User: The target is a bacterial MORN repeat protein, and the binder is a 63-residue minibinder.

Target sequence: MSTNELKFCSGNYHDGSKKFTGTYIDGIQNGKHYNRRVGVWKFWYINGKMKFEGLYKYGKLVSKKCWNSDGEVINCDLLDITRSDEEIIFKDES

Starting binder: DEELTDEELYRLLRRNIRRLIRKFRSGEISREEFIERLKIIRSAFAVFDEETIERAIEELMRQ

Structure prediction before any mutation:
């Protein structure tokens, strides 16, 4: 049984192309898993271009950079990161 | 949301290094895999400067 263990994760689009990579800490509180992103997380568009790169400090995004699907740097507020992208690996209790 | 102090996060860094060293010393993972997983740890805790992470690795390898 592991607690506070660093784990690597990744996901693919339906055609097998890479969608994201990242690491997280698998923590347990009151018998429930509390997974928190750590380190550099990367997301790509299905065309293979970078979409998002963020540095996380135990679940908190501390720096970020975003691109459109043409590879141009954009303001992250313009990027439509759906909730499903953020929930692929983690569940937050609300 | 719960936040960790830098000290608590540093303890998590050390815990994960120690766990990896134990796996390597027991033969569960190869030297090549150990090196690769250390790279992952370095990236995962990149909020700390490189010197801090390397010192932790060195100290724990001596134990």
């Amino acid at each position: 049984m592991s607690t506070n263990e660093l784990k690597f994760c990744s996901g693919n689009y339906h055609d097998g192309s890479k969608k994201f990579t990242g690491t997280y800490i698998d923590g347990i509180q009151n018998g429930k898993h509390y997974n928190r992103r750590v380190g550099v997380w990367k997301f790509w568009y299905i065309n293979g271009k970078m979409k998002f790169e963020g540095l996380y400090k135990y679940g908190k995004l501390v720096s970020k950079k975003c691109w459109n699907s043409d590879g141009e740097v954009i303001n992250c507020d313009l990027l439509d990161i759906t909730r499903s992208d953020e929930e692929i690996i983690f569940k937050d209790e609300s | 949301d719960e936040e960790l102090t830098d000290e608590e996060l540093y303890r998590l860094l050390r815990r994960n290094i120690r766990r990896l060293i134990r796996k390597f010393r027991s033969g569960e993972i190869s030297r090549e895999e150990f090196i690769e997983r250390l790279k992952i740890i370095r990236s995962a805790f990149a909020v700390f400067d490189e010197e801090t992470i390397e010192r932790a690795i060195e100290e724990l390898m001596r134990q």

What is the binding site like?

Advisor: It lies mostly on the target's strands and nearby loops. Nonpolar and aromatic side chains, including Leu6, Ile25, Val38 and Tyr58, sit among polar ones such as Asn4 and Lys57. The binder faces them with two helices and adjoining loops. All structures and outcomes here are model-based predictions, untested by experiment.

User: Take the starting binder as the current lead. Good or bad for binding: arginine in place of its Ser43?

Advisor: Neither, by prediction. Ser43, in helix 2, only grazes target Gly39 and Val40, and arginine does the same. Its length and charge find no new partner, so serine stays.

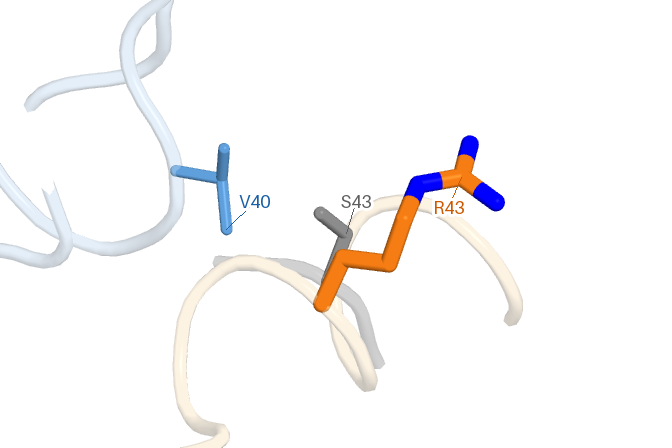
Arginine in place of binder Ser43 near target Val40, with the old side chain gray, the new one orange and the target blue. In every panel, a dashed line is a polar contact in that particular model; the description keeps to bonds found in a majority of the models.

User: Would a variant with lysine in place of Glu3 and methionine in place of Arg19 be predicted to bind more weakly than the current lead, or more strongly?

Advisor: More weakly, most likely. Reversing the charge of binder loop residue Glu3 removes its salt bridge to target Lys60. In helix 1, Arg19 hydrogen-bonds to the backbone of target Thr3 and rests against target Glu5, whereas methionine cannot make that bond and only skims Glu5. Either loss could explain the drop.

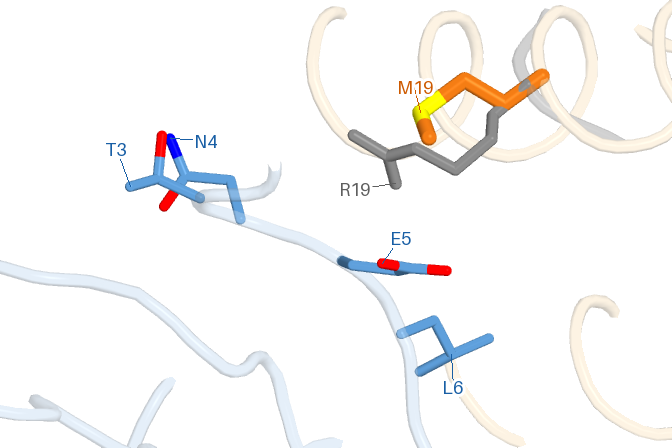
Methionine in place of binder Arg19, with target Thr3, Asn4, Glu5 and Leu6.

User: Say whether proline in place of Phe45 raises binding.

Advisor: It doesn't; predicted binding falls sharply, and the binder has no reliable placement. Phe45 makes only slight contact with target Leu6 and Ile25, but it belongs to helix 2. Proline lacks a backbone NH and may distort that helix right beside binder Ala44, which bonds to the target's backbone.

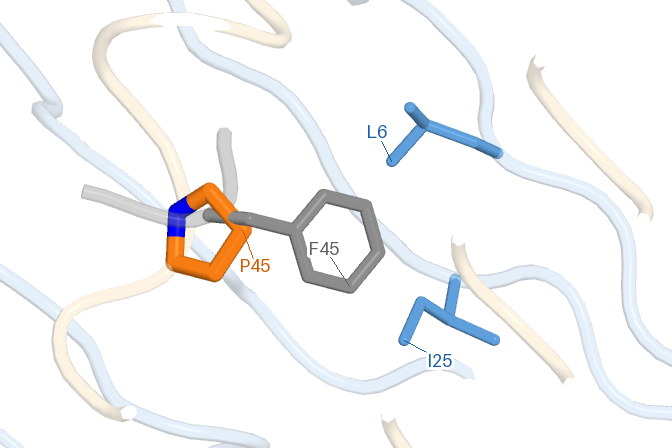
Proline in place of binder Phe45, with target Leu6 and Ile25.

User: Good or bad for binding: phenylalanine in place of Ser43 and tyrosine in place of Ala44?

Advisor: Very bad, the predictions say, with no convincing bound arrangement. Binder Ala44 nestles against target Leu6 while its backbone hydrogen-bonds to that of target Gly39. Such a close approach probably leaves little room for a ring, though this pair cannot separate the two substitutions.

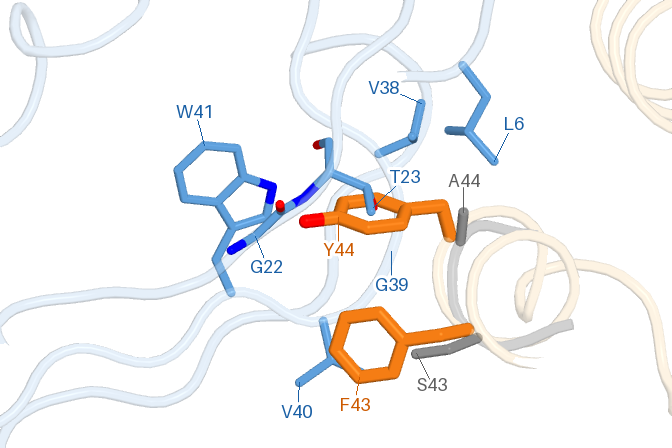
Phenylalanine and tyrosine in place of binder Ser43 and Ala44, laid onto the earlier pose near target Leu6, Thr23, Gly39 and Val40.

User: Would serine in place of Asp1 and glutamine in place of Arg15 make predicted binding weaker or stronger?

Advisor: Stronger, most likely. Binder position 1 has no lasting contact either way. In helix 1, Arg15 merely brushes target Thr3 and Asn4, while glutamine's amide hydrogen-bonds to the Thr3 backbone. That may explain the gain, despite a lost salt bridge between binder Lys23 and target Glu5, but neither substitution is seen alone. Both carry forward in the current lead.

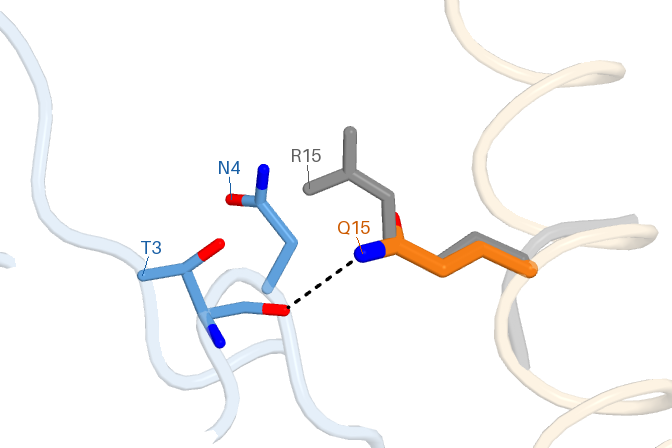
Glutamine in place of binder Arg15, with target Thr3 and Asn4.

User: Say whether glycine in place of Arg19, with serine in place of Ile40, raises binding.

Advisor: It doesn't; it lowers predicted binding. Glycine gives up Arg19's contacts with target Thr3 and Glu5 and may loosen helix 1. In helix 2, serine keeps Ile40's faint contact with target Leu6 but not with Thr23. Binder Asn16 also loses its packing against Leu6, and the return of binder Lys23's salt bridge does not compensate.

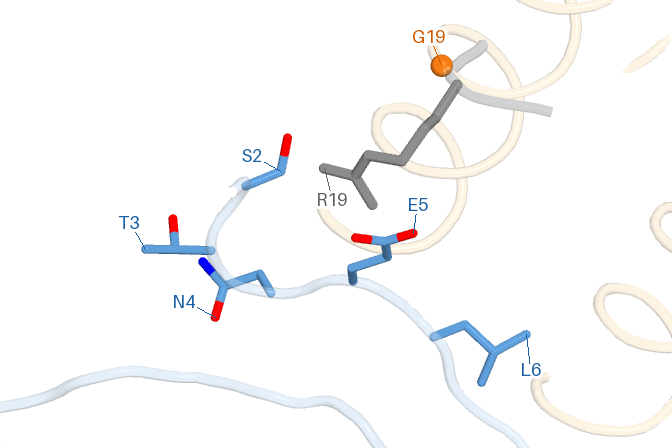
Glycine in place of binder Arg19, with target Ser2 through Leu6.

User: Good or bad for binding: alanine in place of Leu4 and valine in place of Ala44?

Advisor: Very bad, as modelled, leaving no dependable pose. Binder loop residue Leu4 leans on target Tyr58, which alanine may be too short to reach. Branched valine could also crowd the close approach to target Leu6 and Gly39. Either or both could be responsible.

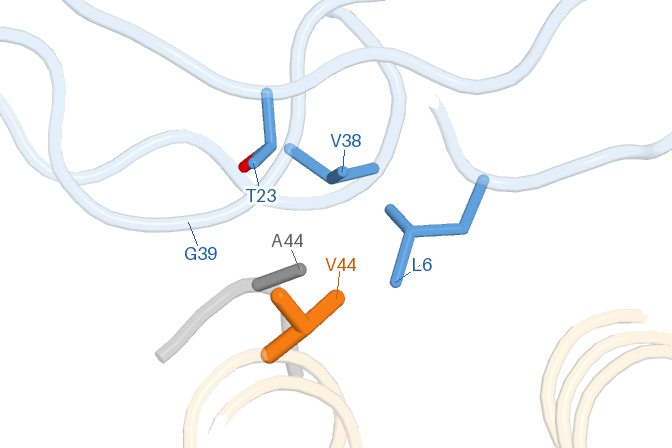
Valine in place of binder Ala44, with target Leu6, Thr23, Val38 and Gly39.

User: Would a variant with valine in place of Asn16 and leucine in place of Ile41 be expected to bind more weakly or more strongly?

Advisor: More weakly, most likely. Both binder positions, in helices 1 and 2 respectively, still lie against target Leu6. Valine, however, cannot reproduce Asn16's hydrogen bonds to the backbone of target Asn4 and Leu6, and binder Arg19's bond to target Thr3 goes too. These losses may outweigh gains elsewhere, such as binder Gln15 bonding to target Asn4.

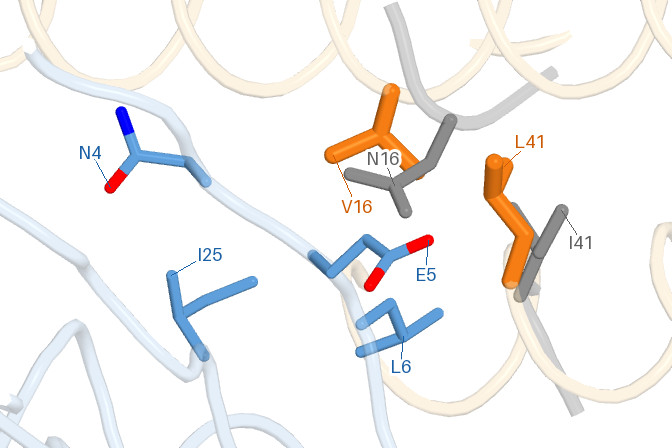
Valine and leucine in place of binder Asn16 and Ile41, with target Asn4, Glu5, Leu6 and Ile25.

User: Say whether phenylalanine in place of Ser43 raises binding by itself.

Advisor: It doesn't; computed binding drops. Like serine, the ring only skirts target Gly39 and Val40, and binder Lys23 regains its salt bridge, so the contacts don't explain the loss. The drop is milder than when tyrosine also replaces Ala44, suggesting that tyrosine adds harm, although the leads differ.

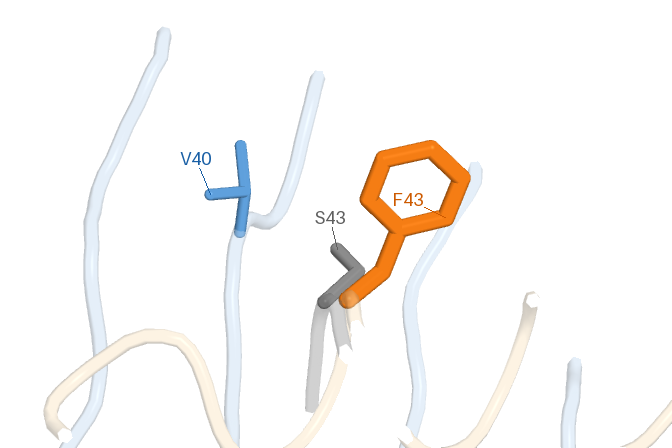
Phenylalanine in place of binder Ser43, with target Val40.

User: Good or bad for binding: serine in place of Leu12 and threonine in place of Ala44?

Advisor: Very bad, by prediction, and the binder's placement becomes uncertain. Leu12 in helix 1 lies against target Asn4 and Tyr58, and serine offers much less nonpolar surface. Threonine again puts a branched side chain where the backbones come close. Their shares of the damage are unknown.

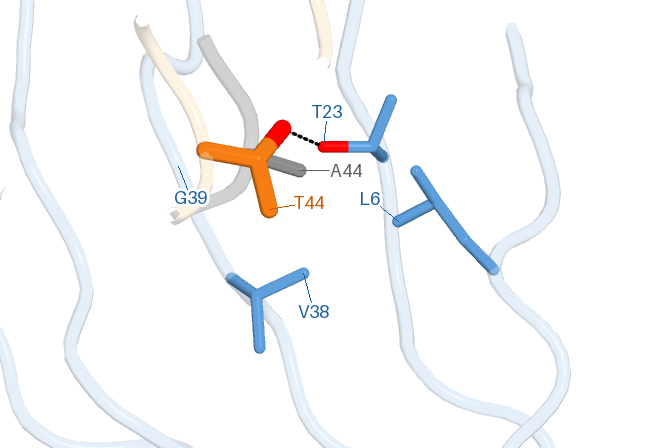
Threonine in place of binder Ala44, with target Leu6, Thr23, Val38 and Gly39.

User: Would tyrosine in place of Asn16 make modelled binding weaker or stronger?

Advisor: Probably neither; the predictions are roughly equal. Tyrosine spreads over target Asn4, Glu5 and Leu6, keeping the hydrogen bond to Asn4's backbone but not to Leu6's. Meanwhile, binder Leu9, Leu12 and Arg19 lose contacts with target Lys57, Tyr58 and Thr3, respectively. Gains and losses seem to cancel, and asparagine stays.

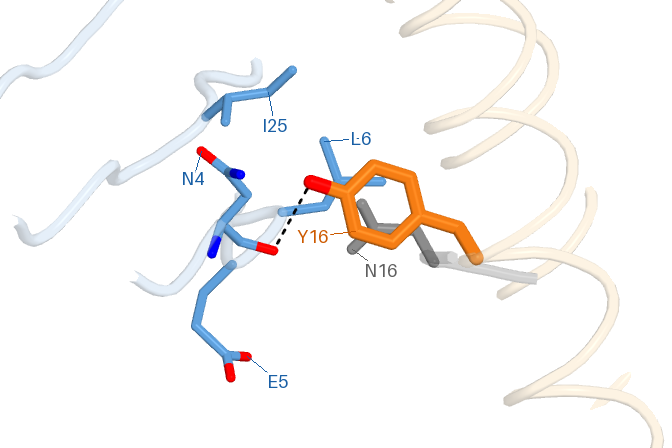
Tyrosine in place of binder Asn16, with target Asn4, Glu5, Leu6 and Ile25.

User: Say whether arginine in place of Leu12 raises binding.

Advisor: It doesn't; it is expected to lower it. Arginine hydrogen-bonds to target Asn4, and both it and binder Phe45 settle against target Ile25, but leucine's contact with target Tyr58 disappears. Placing a charge against this nonpolar patch may cost more than the new bond returns.

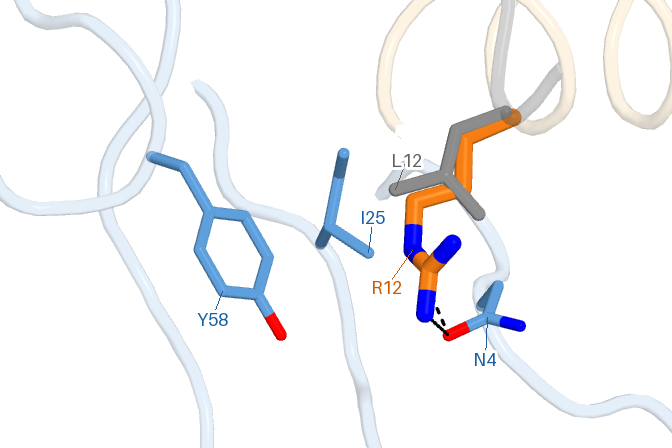
Arginine in place of binder Leu12, with target Asn4, Ile25 and Tyr58.

User: Good or bad for binding: phenylalanine in place of Val47?

Advisor: Good, by prediction. In the loop after helix 2, valine contacts target Leu55 and Lys57. Phenylalanine keeps Lys57 and trades Leu55 for target Val38. The broad ring plausibly covers Val38 and the lysine's hydrocarbon stem more fully. This variant becomes the current lead.

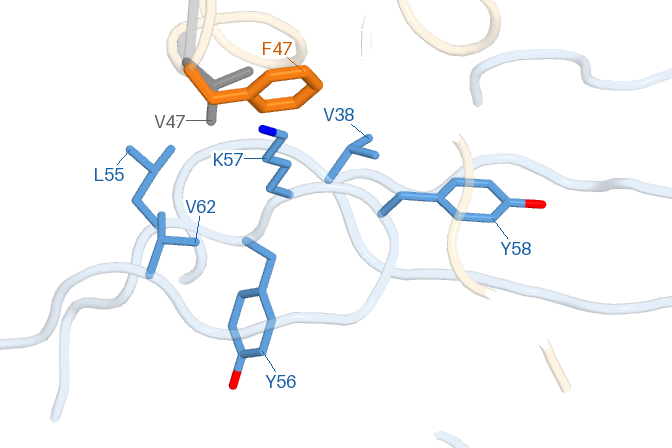
Phenylalanine in place of binder Val47, with target Val38, Leu55, Lys57 and their neighbours.

User: Would a variant with proline in place of Glu2 and serine in place of Leu20 be predicted to bind more weakly or more strongly?

Advisor: More strongly, most likely. Binder loop residue Glu2 has no stable partner in the current lead, whereas proline sits against target Tyr34, an aromatic surface that suits its ring. Position 20, in helix 1, makes no lasting contact either way.

Elsewhere, binder Leu12 meets target Ile25, and binder Ser43 forms a backbone hydrogen bond with target Val40, while binder Asn16 and Arg19 lose their bonds to the target's backbone. With so much rearranging, neither substitution gets sole credit. Both join the current lead.

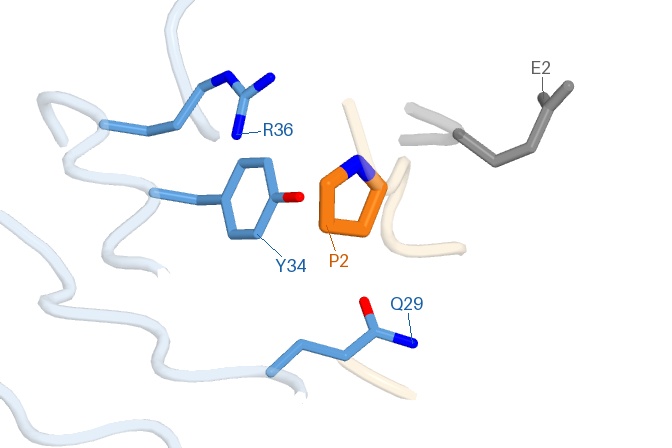
Proline in place of binder Glu2, with the old binder laid onto the new pose near target Gln29, Tyr34 and Arg36.

User: Say whether methionine in place of Leu4 raises binding.

Advisor: It does, as modelled. At this binder loop position, methionine retains leucine's contact with target Tyr58 and also reaches target Asn4 and Ile25, probably because it is longer and more flexible. Binder Phe45 now rests against target Leu6 too. Methionine is kept in the current lead.

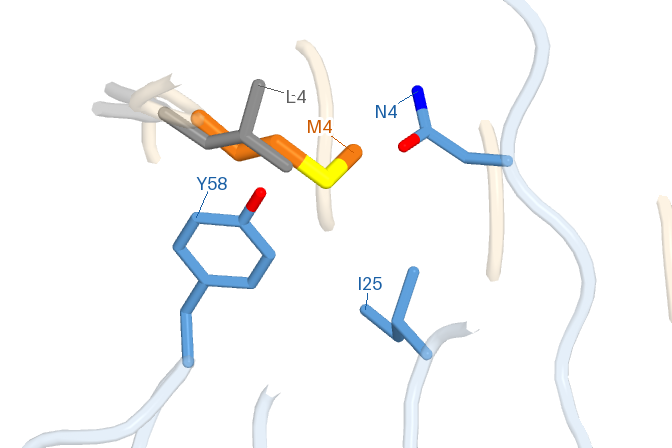
Methionine in place of binder Leu4, with target Asn4, Ile25 and Tyr58.

User: Good or bad for binding: leucine in place of Glu3 and phenylalanine in place of Leu9?

Advisor: Bad, the predictions say. Binder position 3 remains marginal, brushing target Lys60 instead of Tyr58. In helix 1, phenylalanine adds target Val38 and Tyr58 to Leu9's contact with Lys57, but the pose shifts. Despite some new contacts, binder Ser1 loses the hydrogen bond it has by now with target Arg36, Pro2 leaves target Tyr34, and Met4 leaves target Asn4. The larger ring may be displacing that loop.

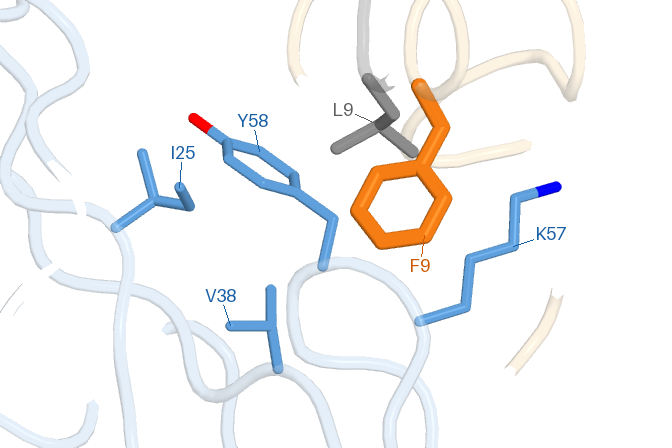
Phenylalanine in place of binder Leu9, with target Ile25, Val38, Lys57 and Tyr58.

User: Would leucine in place of Ala44 make computed binding weaker or stronger?

Advisor: Far weaker, most likely, with no trustworthy bound structure. In the current lead, Ala44 fits against target Leu6 and Thr23 and keeps its backbone bond to Gly39. Here enlargement alone does the damage, which supports crowding as an explanation for the tyrosine, valine and threonine variants too.

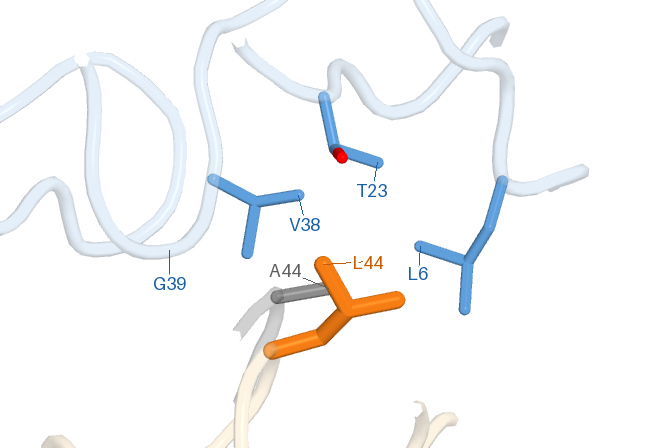
Leucine in place of binder Ala44, with target Leu6, Thr23, Val38 and Gly39.

User: Say whether asparagine in place of Ala46, with alanine in place of Phe47, raises binding.

Advisor: It doesn't; it greatly lowers predicted binding. In this binder loop, asparagine keeps Ala46's light contact with target Leu55 but not Val40, and Ala47 retains target Lys57 but loses Val38. The pose shifts, taking binder Pro2 off target Tyr34 and Met4 off target Asn4 and Ile25, although binder Asn16 regains its hydrogen bonds. Losing the ring is a plausible cause, but asparagine may contribute.

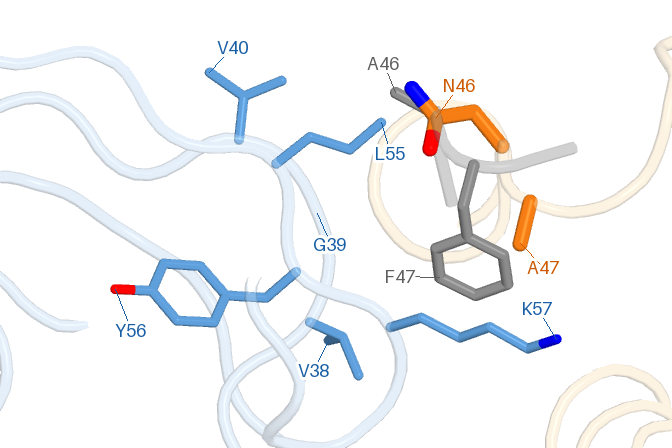
Asparagine and alanine in place of binder Ala46 and Phe47, with target Val38, Val40, Leu55 and Lys57.

User: Which design is best overall?

Advisor: The current lead, which is predicted to bind far better than the start. Its new residues are Ser1, Pro2, Met4, Gln15, Ser20 and Phe47.

Final binder: SPEMTDEELYRLLRQNIRRSIRKFRSGEISREEFIERLKIIRSAFAFFDEETIERAIEELMRQ

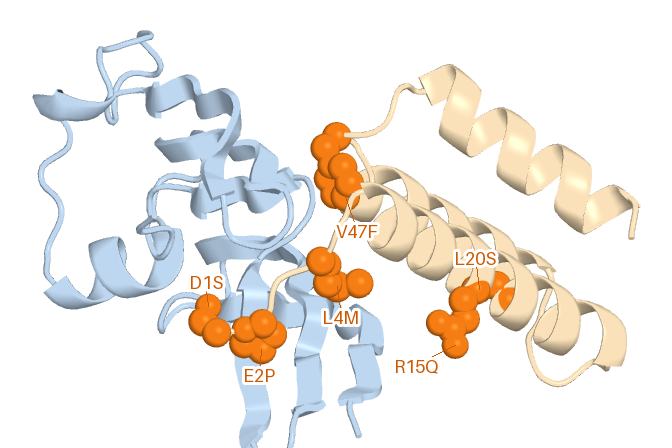
The whole final complex, with the target pale blue, the binder pale orange and side chains that differ from the start as orange spheres.

User: What does this target want from a binder?

Advisor: The predictions favor a close backbone approach with nonpolar contacts around it. Binder Ser43 and Ala44 pair with the backbone of target Val40 and Gly39. Position 44 needs to stay small, while 43 accepts serine or arginine better than phenylalanine.

The clearest gains come from an aromatic ring at binder position 47, against target Val38 and Lys57, and a flexible nonpolar chain at 4, across target Asn4, Ile25 and Tyr58. Binder Leu9 and Leu12 cover target Lys57 and Ile25, and binder Asn16 and Phe45 meet target Leu6. Near the binder's N-terminus, Ser1 bonds to target Arg36, Pro2 lies against target Gln29 and Tyr34, and Asp6 forms a salt bridge with target Lys57, though their individual worth is unknown.

The predictions disfavor bulk at binder position 44, proline at 45 and arginine at 12. Paired substitutions also argue, less directly, against shrinking Phe47, enlarging Leu9 or replacing Arg19. Extra contacts at one position may not pay if the binder shifts away from those it already holds.